Q: The target is a phosphate ABC transporter substrate-binding protein from Aquabacterium sp.: MIKNLQFKAMALTLAWATLVPDSQADVVVVASAKSDVSTLTQKQVTDLFLGKIRAFPNGNPAITAIIESGPLRDEFLSMVLDKTDSQARSTWSRLVFTGTGNAPKEVKDSTETKKLIAHNPNIVGVIDKSALDASVKVIFAP

The starting nanobody, numbered sequentially along its chain, is: DVQLVESGGGLVQPGGSLRLSCAASESILSGAGMAWYRQGPGEQRELVAVILGYDILVYADSVKGRFTISRDNAKNMVYLLMSNLRPEDTAVYYCNRQAPEPWGQGTQVTVSS

Folding the sequences together gives this model.
């Protein structure tokens, strides 16, 4: 009985530790290190990328950029936006078709996303954490 | 102008621990959180850790599980607790507000037997 209870407690602890570490996600949301953009909540990131708001909390205009395909895109859509690819595309198509907002810029990879951000500090992008350097700043991580 | 002063570096044996401190002259609550970078001999500055608020933490893969970033907003302090240090952790360590400037002088960490 004691071994079974200890065994269950150890298994639960290990499962809890492996299920909870949010810092193991590869995706990060970044802005230009040169911008005055502050950290964002998940709701603010979601509202920006789904077109519900078009400005950072400081009032500066925001231009969203998302990876055009692959696991990093899928991770961002599911973990941050809580959307499938189909759901996100439907949302963006409605914004564009109705003239009520813009779809995110689709960018080939993290390197091109950083280049885009370097040319326009109003861009908020999604990159792999392995691509982080001093040119960008992390403003959200799942 | 924010001034950043790093301290707590030194010579330590492999497997050892150090706690780095970063004192900021102004509040660290503004902007996009705080980060630690390091620069080894002949290398470019690389990211070590980022803290957004108290519980959103990002670590470079090379230090994950060994280093812990934390902050004390009332004292305008950021910390880096380094455990199980390795020779490849040898570098000058800098804290930063995730901005092009300012940078402090850094604090040297040397891991050698």
């Amino acid at each position: 009985m004691i071994k079974n209870l200890q065994f269950k407690a150890m298994a639960l602890t290990l499962a809890w530790a492996t299920l909870v570490p949010d810092s193991q996600a590869d995706v990060v949301v970044v802005a230009s290190a040169k911008s005055d953009v502050s950290t964002l909540t998940q709701k603010q990131v979601t509202d920006l990328f789904l077109g519900k708001i078009r400005a950072f909390p400081n009032g500066n205009p925001a231009i969203t950029a998302i990876i055009e395909s692959g696991p990093l895109r899928d991770e961002f859509l599911s973990m941050v936006l809580d959307k499938t690819d189909s759901q996100a595309r439907s949302t963006w198509s409605r914004l564009v078709f109705t003239g009520t907002g813009n779809a995110p810029k689709e960018v080939k990879d993290s390197t091109e996303t950083k280049k885009l951000i370097a040319h326009n500090p109003n861009i908020v992008g999604v990159i792999d954490k392995s691509a982080l350097d001093a040119s960008v700043k992390v403003i959200f991580a799942p | 102008d924010v001034q950043l002063v790093e301290s707590g570096g030194g010579l330590v044996q492999p497997g050892g621990s150090l706690r780095l401190s970063c004192a900021a002259s102004e509040s660290i609550l503004s902007g996009a959180g705080m980060a630690w970078y390091r620069q080894g001999p002949g290398e470019q500055r690389e990211l070590v850790a980022v803290i957004l608020g108290y519980d959103i933490l990002v670590y470079a893969d090379s230090v994950k599980g060994r280093f812990t970033i934390s902050r004390d907003n009332a004292k305008n302090m950021v910390y880096l607790l380094m455990s199980n240090l390795r020779p490849e952790d040898t570098a000058v360590y800098y804290c930063n507000r995730q901005a092009p400037e300012p940078w402090g002088q850094g604090t040297q960490v040397t891991v050698s037997s």

A: All structures here are models, and the effects on binding are computed from them rather than measured.

Q: What does the binder mutation Val58Tyr, in CDR2, do in the first round?

A: Computed binding goes down sharply. Val58 rests against the target's Val28, whereas tyrosine meets the target's Leu132 and hydrogen-bonds to its backbone. The nanobody shifts, and despite some new contacts, its Val50 and Leu52 leave the target's Val138. The ring probably needs more room than this site offers.

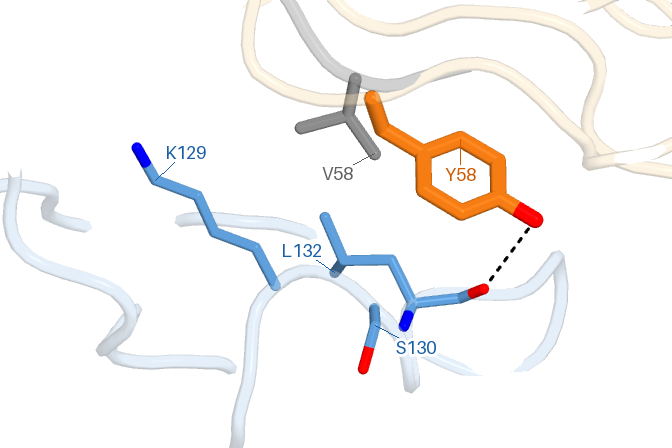
Val58Tyr, with the old binder laid onto the new pose, shows the old side chain in gray, the new in orange, and target Lys129, Ser130 and Leu132 in blue. Here and below, any dashes link polar atoms that lie close in one sampled model; a bond that most other predictions lack is treated as absent in the text.

Q: What about Ile56Leu, in the same loop?

A: It is disfavored by the calculation. Isoleucine lies against the target's Ala141, which leucine only grazes, and the binder's Ala32 and Lys64 lose contact with the target's Lys137 and Gln24, respectively. The two side chains are equal in size, so the position of the branch seems to matter.

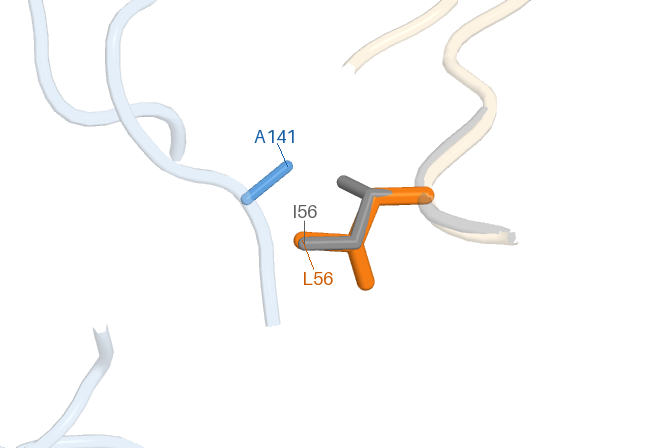
Ile56Leu is shown beside target Ala141.

Q: How does Leu52Tyr, also in CDR2, fare?

A: It is inferior by the score, so the starting design remains the running best. Leucine spans the target's Thr39 and the hydrophobic strand residues Val138, Ile139 and Phe140. Tyrosine instead contacts the target's Lys137 and Val138, hydrogen-bonding to the latter's backbone, and the nanobody sits differently. The new bond apparently does not repay the loss of the original fit.

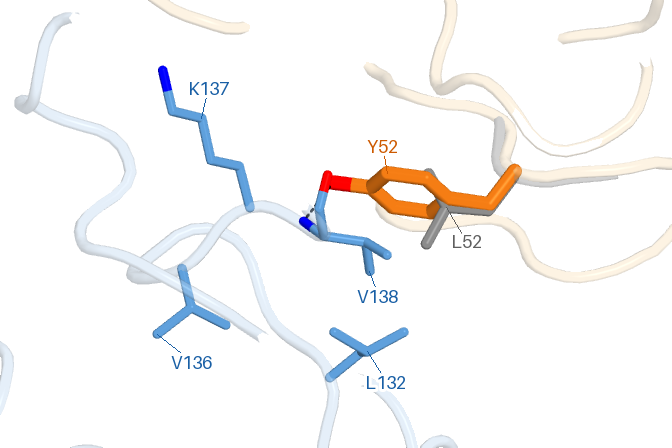
Leu52Tyr appears with target Leu132, Val136, Lys137 and Val138, the old binder overlaid on the new pose.

Q: And Gly31Gln, in CDR1?

A: This mutation is predicted to stabilize the complex and joins the running best. Glycine only brushes the target's Ser38 and Thr39, and glutamine has no consistent partner. The binder's Ala32 and Lys64 also let go of the target's Lys137 and Gln24. The contacts do not explain the gain.

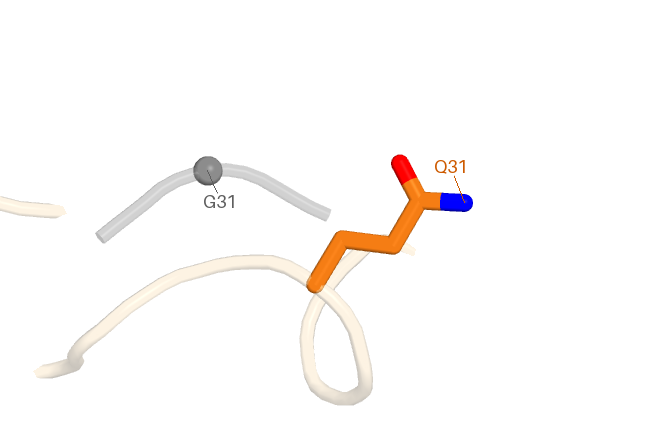
Gly31Gln is shown with the old binder overlaid on the new pose and no target residue near enough to draw.

Q: With Gln31 in place, what does Pro100Val do in CDR3?

A: The calculation strongly disfavors it. Proline sits against Ala33 and Lys34 in a target loop, and with valine the nanobody cannot be placed reliably. Proline's ring restricts the backbone, so it may hold CDR3 in a shape that valine, though also small and nonpolar, cannot maintain.

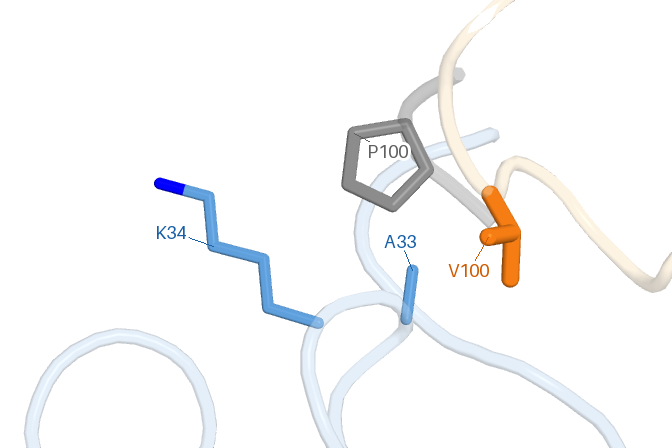
Pro100Val is shown with target Ala33 and Lys34.

Q: What happens with Val58Phe in CDR2?

A: Computed binding drops steeply. In the running best, valine touches the target's Val28 and Lys129, but phenylalanine meets Leu132 instead. The binder moves, taking its Val50 off the target's Val138 and its Leu52 off the target's Ile139. The resemblance to tyrosine suggests that the trouble is the ring's bulk rather than the hydroxyl.

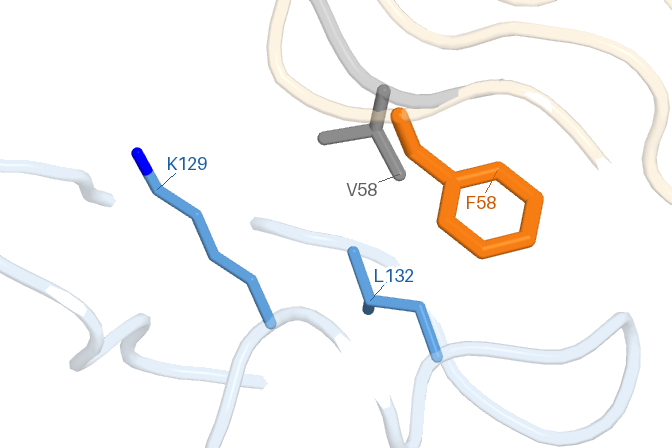
Val58Phe appears with target Lys129 and Leu132, the old binder overlaid on the new pose.

Q: And Val58Asp, at the same position?

A: It is predicted to destabilize the complex greatly. Where valine nestles against the target's Val28 and Lys129, aspartate yields no dependable arrangement. A nearby lysine might look like a partner for the acid, but stripping water from a charge beside a hydrophobic residue probably costs too much.

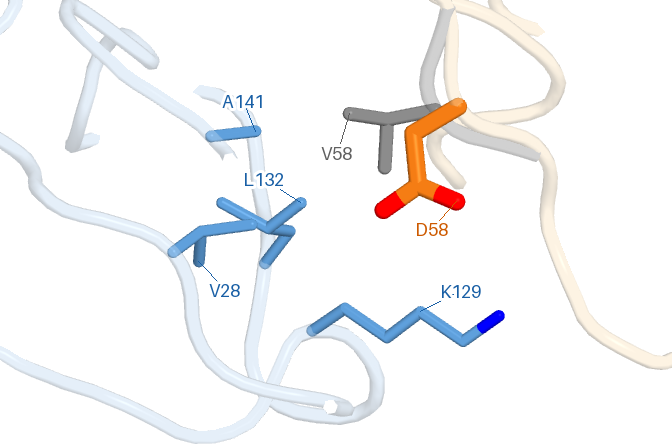
Val58Asp is laid onto the earlier pose, with target Val28, Lys129, Leu132 and Ala141.

Q: What comes of the round with Gln98Phe, in CDR3?

A: The variant is far inferior by the score. Glutamine lies along the target's Lys137 and hydrogen-bonds to the backbone of its Val138. Phenylalanine's side chain cannot make that bond, and no convincing complex emerges. The amide plausibly anchors CDR3 to this strand.

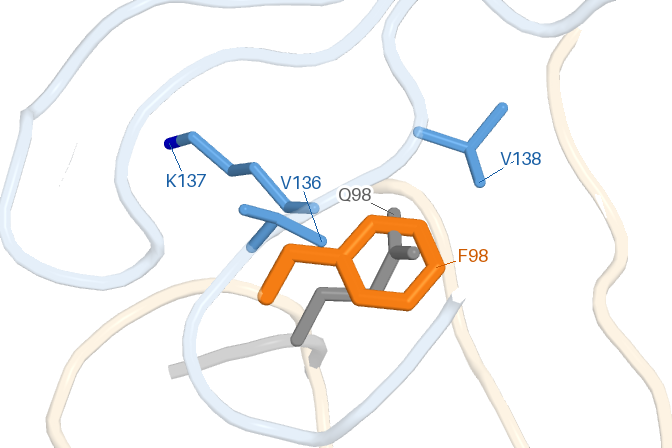
Gln98Phe is laid onto the earlier pose, with target Val136, Lys137 and Val138.

Q: How about Val50Trp, in CDR2?

A: Computed binding goes far down. Valine makes a compact hydrophobic contact with the target's Val138, while tryptophan leaves the binder's placement uncertain. Its large indole probably does not fit between the two surfaces.

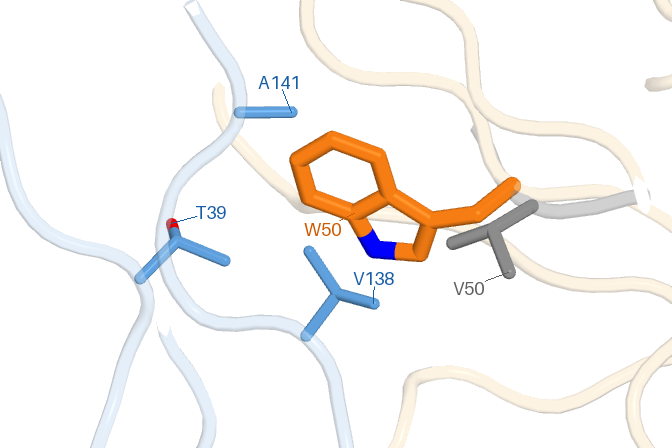
Val50Trp is shown with target Thr39, Val138 and Ala141.

Q: What does Leu52Ala do in that loop?

A: It is favored by the calculation, so the running best now carries Gln31 and Ala52. Alanine gives up leucine's spread across the target's Thr39, Val138, Ile139 and Phe140, only skimming the first two. Meanwhile, the binder's Ile56 reaches the target's Thr39, and its framework Tyr37 trades the target's Ala134 for Asp133, gaining a hydrogen bond to that residue's backbone. A smaller side chain may let the surrounding surface settle more comfortably, which would also fit the result with tyrosine here.

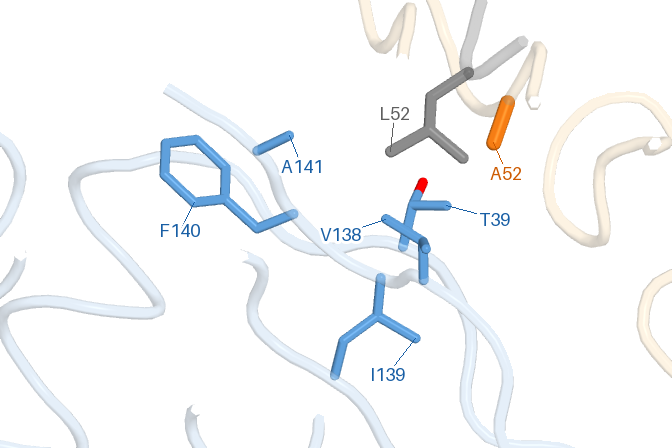
Leu52Ala is shown with target Thr39, Val138, Ile139, Phe140 and Ala141.

Q: How does Val58Phe fare alongside Ala52?

A: Again it is heavily disfavored by the calculation. Valine still touches the target's Val28 and Lys129, and this time phenylalanine gives no trustworthy placement. Trimming the binder at position 52 does not seem to make room for a ring at 58.

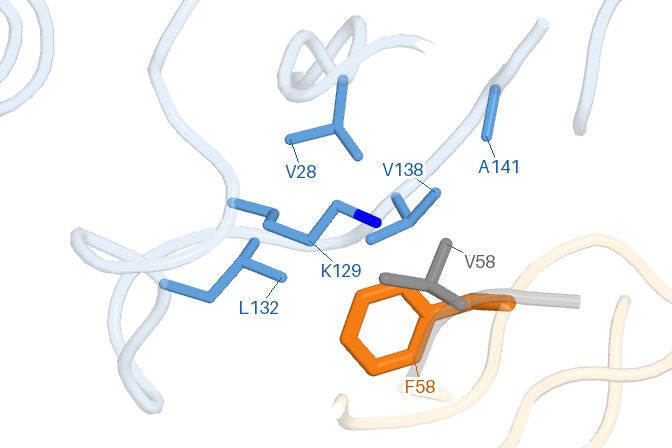
Val58Phe is shown with target Val28, Lys129, Leu132, Val138 and Ala141.

Q: What about Gln98Lys, in CDR3?

A: A large destabilization is predicted. Glutamine contacts the target's Lys137 and Val138 and bonds to the latter's backbone, whereas the lysine variant has no reliable docking. Lysine can donate hydrogen bonds, but it is longer and would bring a positive charge near the target's Lys137. Together with phenylalanine, this points to a need for a neutral, polar group of suitable reach.

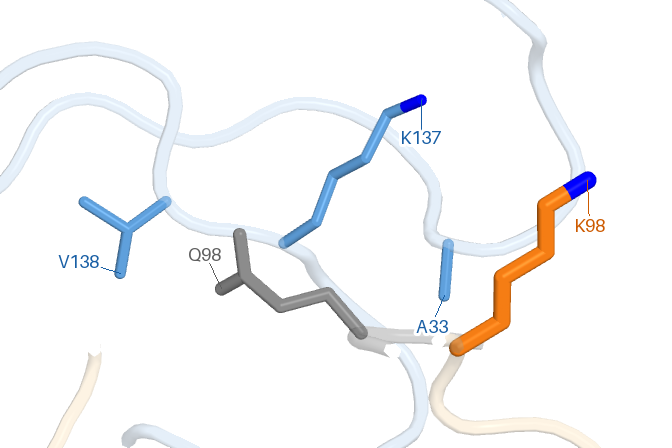
Gln98Lys is laid onto the earlier pose, with target Ala33, Lys137 and Val138.

Q: And Ile56Val, in CDR2?

A: By the score, it is much inferior to the running best. Isoleucine now lies against the target's Thr39 and Phe140, while valine, one carbon smaller, keeps no lasting contact. The binder shifts, bringing its Leu57 and Val58 onto the target's Val138, while its Tyr37 loses the target's Asp133 and its Val58 leaves the target's Val28. Given the earlier leucine result, both length and branching appear to count.

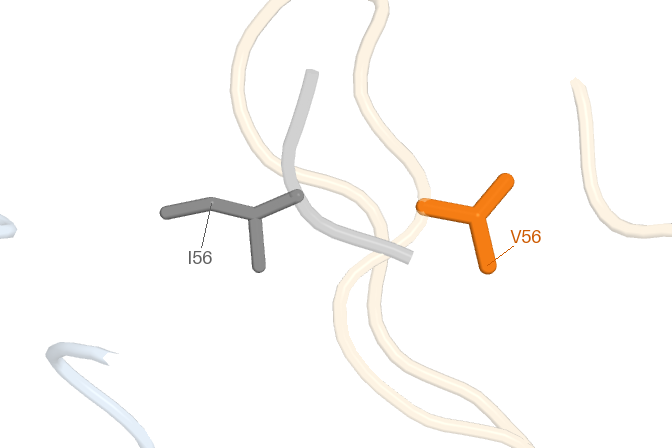
Ile56Val is shown with the old binder overlaid on the new pose and no target residue within drawing distance.

Q: What is the effect of Pro100Phe, in CDR3?

A: Computed binding falls a long way. Phenylalanine keeps proline's contact with the target's Lys34 but loses Ala33. The binder's Tyr37 returns from the target's Asp133 to Ala134, giving up its hydrogen bond. As with valine, the loss of proline's compact, rigid ring may be felt beyond the loop itself.

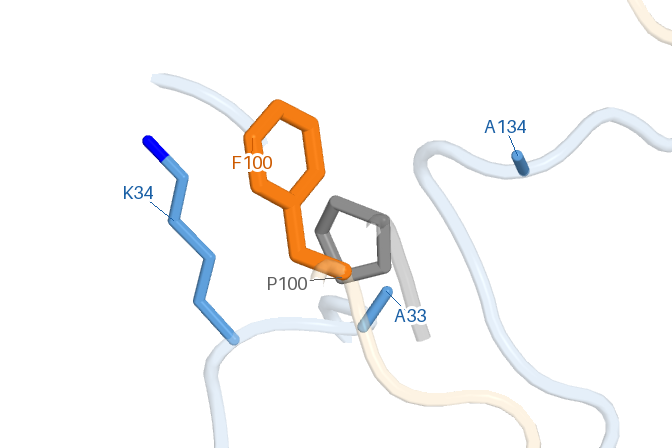
Pro100Phe is shown with target Ala33, Lys34 and Ala134.

Q: How does the round with Ala52Pro, in CDR2, turn out?

A: The mutation is predicted to destabilize the complex severely. Proline presses on the target's Val138, which alanine hardly reaches, but the binder's Tyr37 loses the target's Asp133 and its Ile56 loses the target's Thr39. Those are the contacts that arrived with alanine. Proline's extra bulk or backbone constraint may undo that fit.

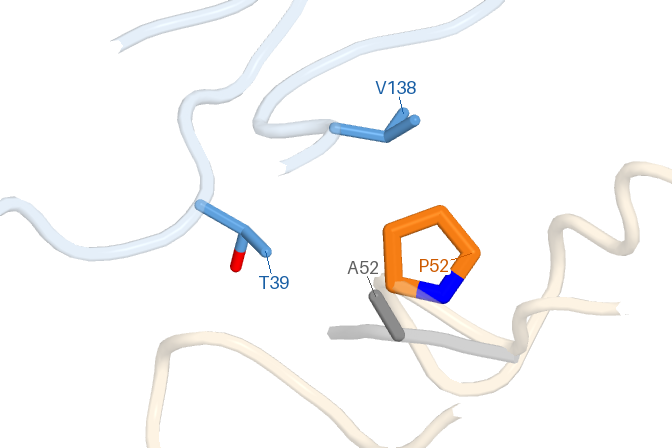
Ala52Pro is shown with target Thr39 and Val138.

Q: Which design is the best overall?

A: The one carrying Gly31Gln and Leu52Ala, whose predicted binding is far better than the starting design's and whose interface is modelled with confidence: DVQLVESGGGLVQPGGSLRLSCAASESILSQAGMAWYRQGPGEQRELVAVIAGYDILVYADSVKGRFTISRDNAKNMVYLLMSNLRPEDTAVYYCNRQAPEPWGQGTQVTVSS

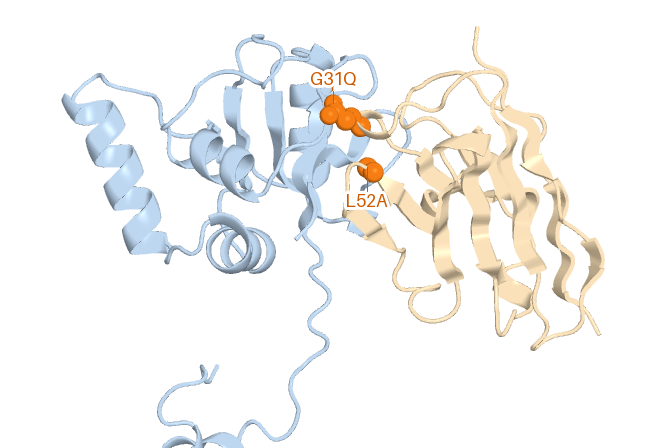
The whole final complex shows the target in pale blue and the binder in pale orange, with the Gly31Gln and Leu52Ala side chains as orange spheres.

Q: What does this target want from a binder?

A: The predictions favor closely fitted aliphatic side chains in CDR2: Val50 against the target's Val138, Ile56 against its Thr39 and Phe140, and Val58 against its Val28 and Lys129. In CDR3, they favor the neutral amide of Gln98, bonded to the backbone of the target's Val138, and Pro100 against its Ala33 and Lys34. Alanine is preferred at binder position 52, and glutamine over glycine at 31, though the latter preference has no clear structural cause.

The modelled interface also includes binder Tyr37 bonded to the backbone of target Asp133, binder Leu47 on target Leu132, and a salt bridge from binder Asp61 to target Lys129, although no mutation tests these positions.

The calculation disfavors the aromatic replacements tried at binder positions 50, 52, 58, 98 and 100, along with aspartate at 58, lysine at 98, proline at 52 and valine at 100. Even close relatives of Ile56 lower computed binding, so matching shape appears to matter more here than adding hydrophobic bulk.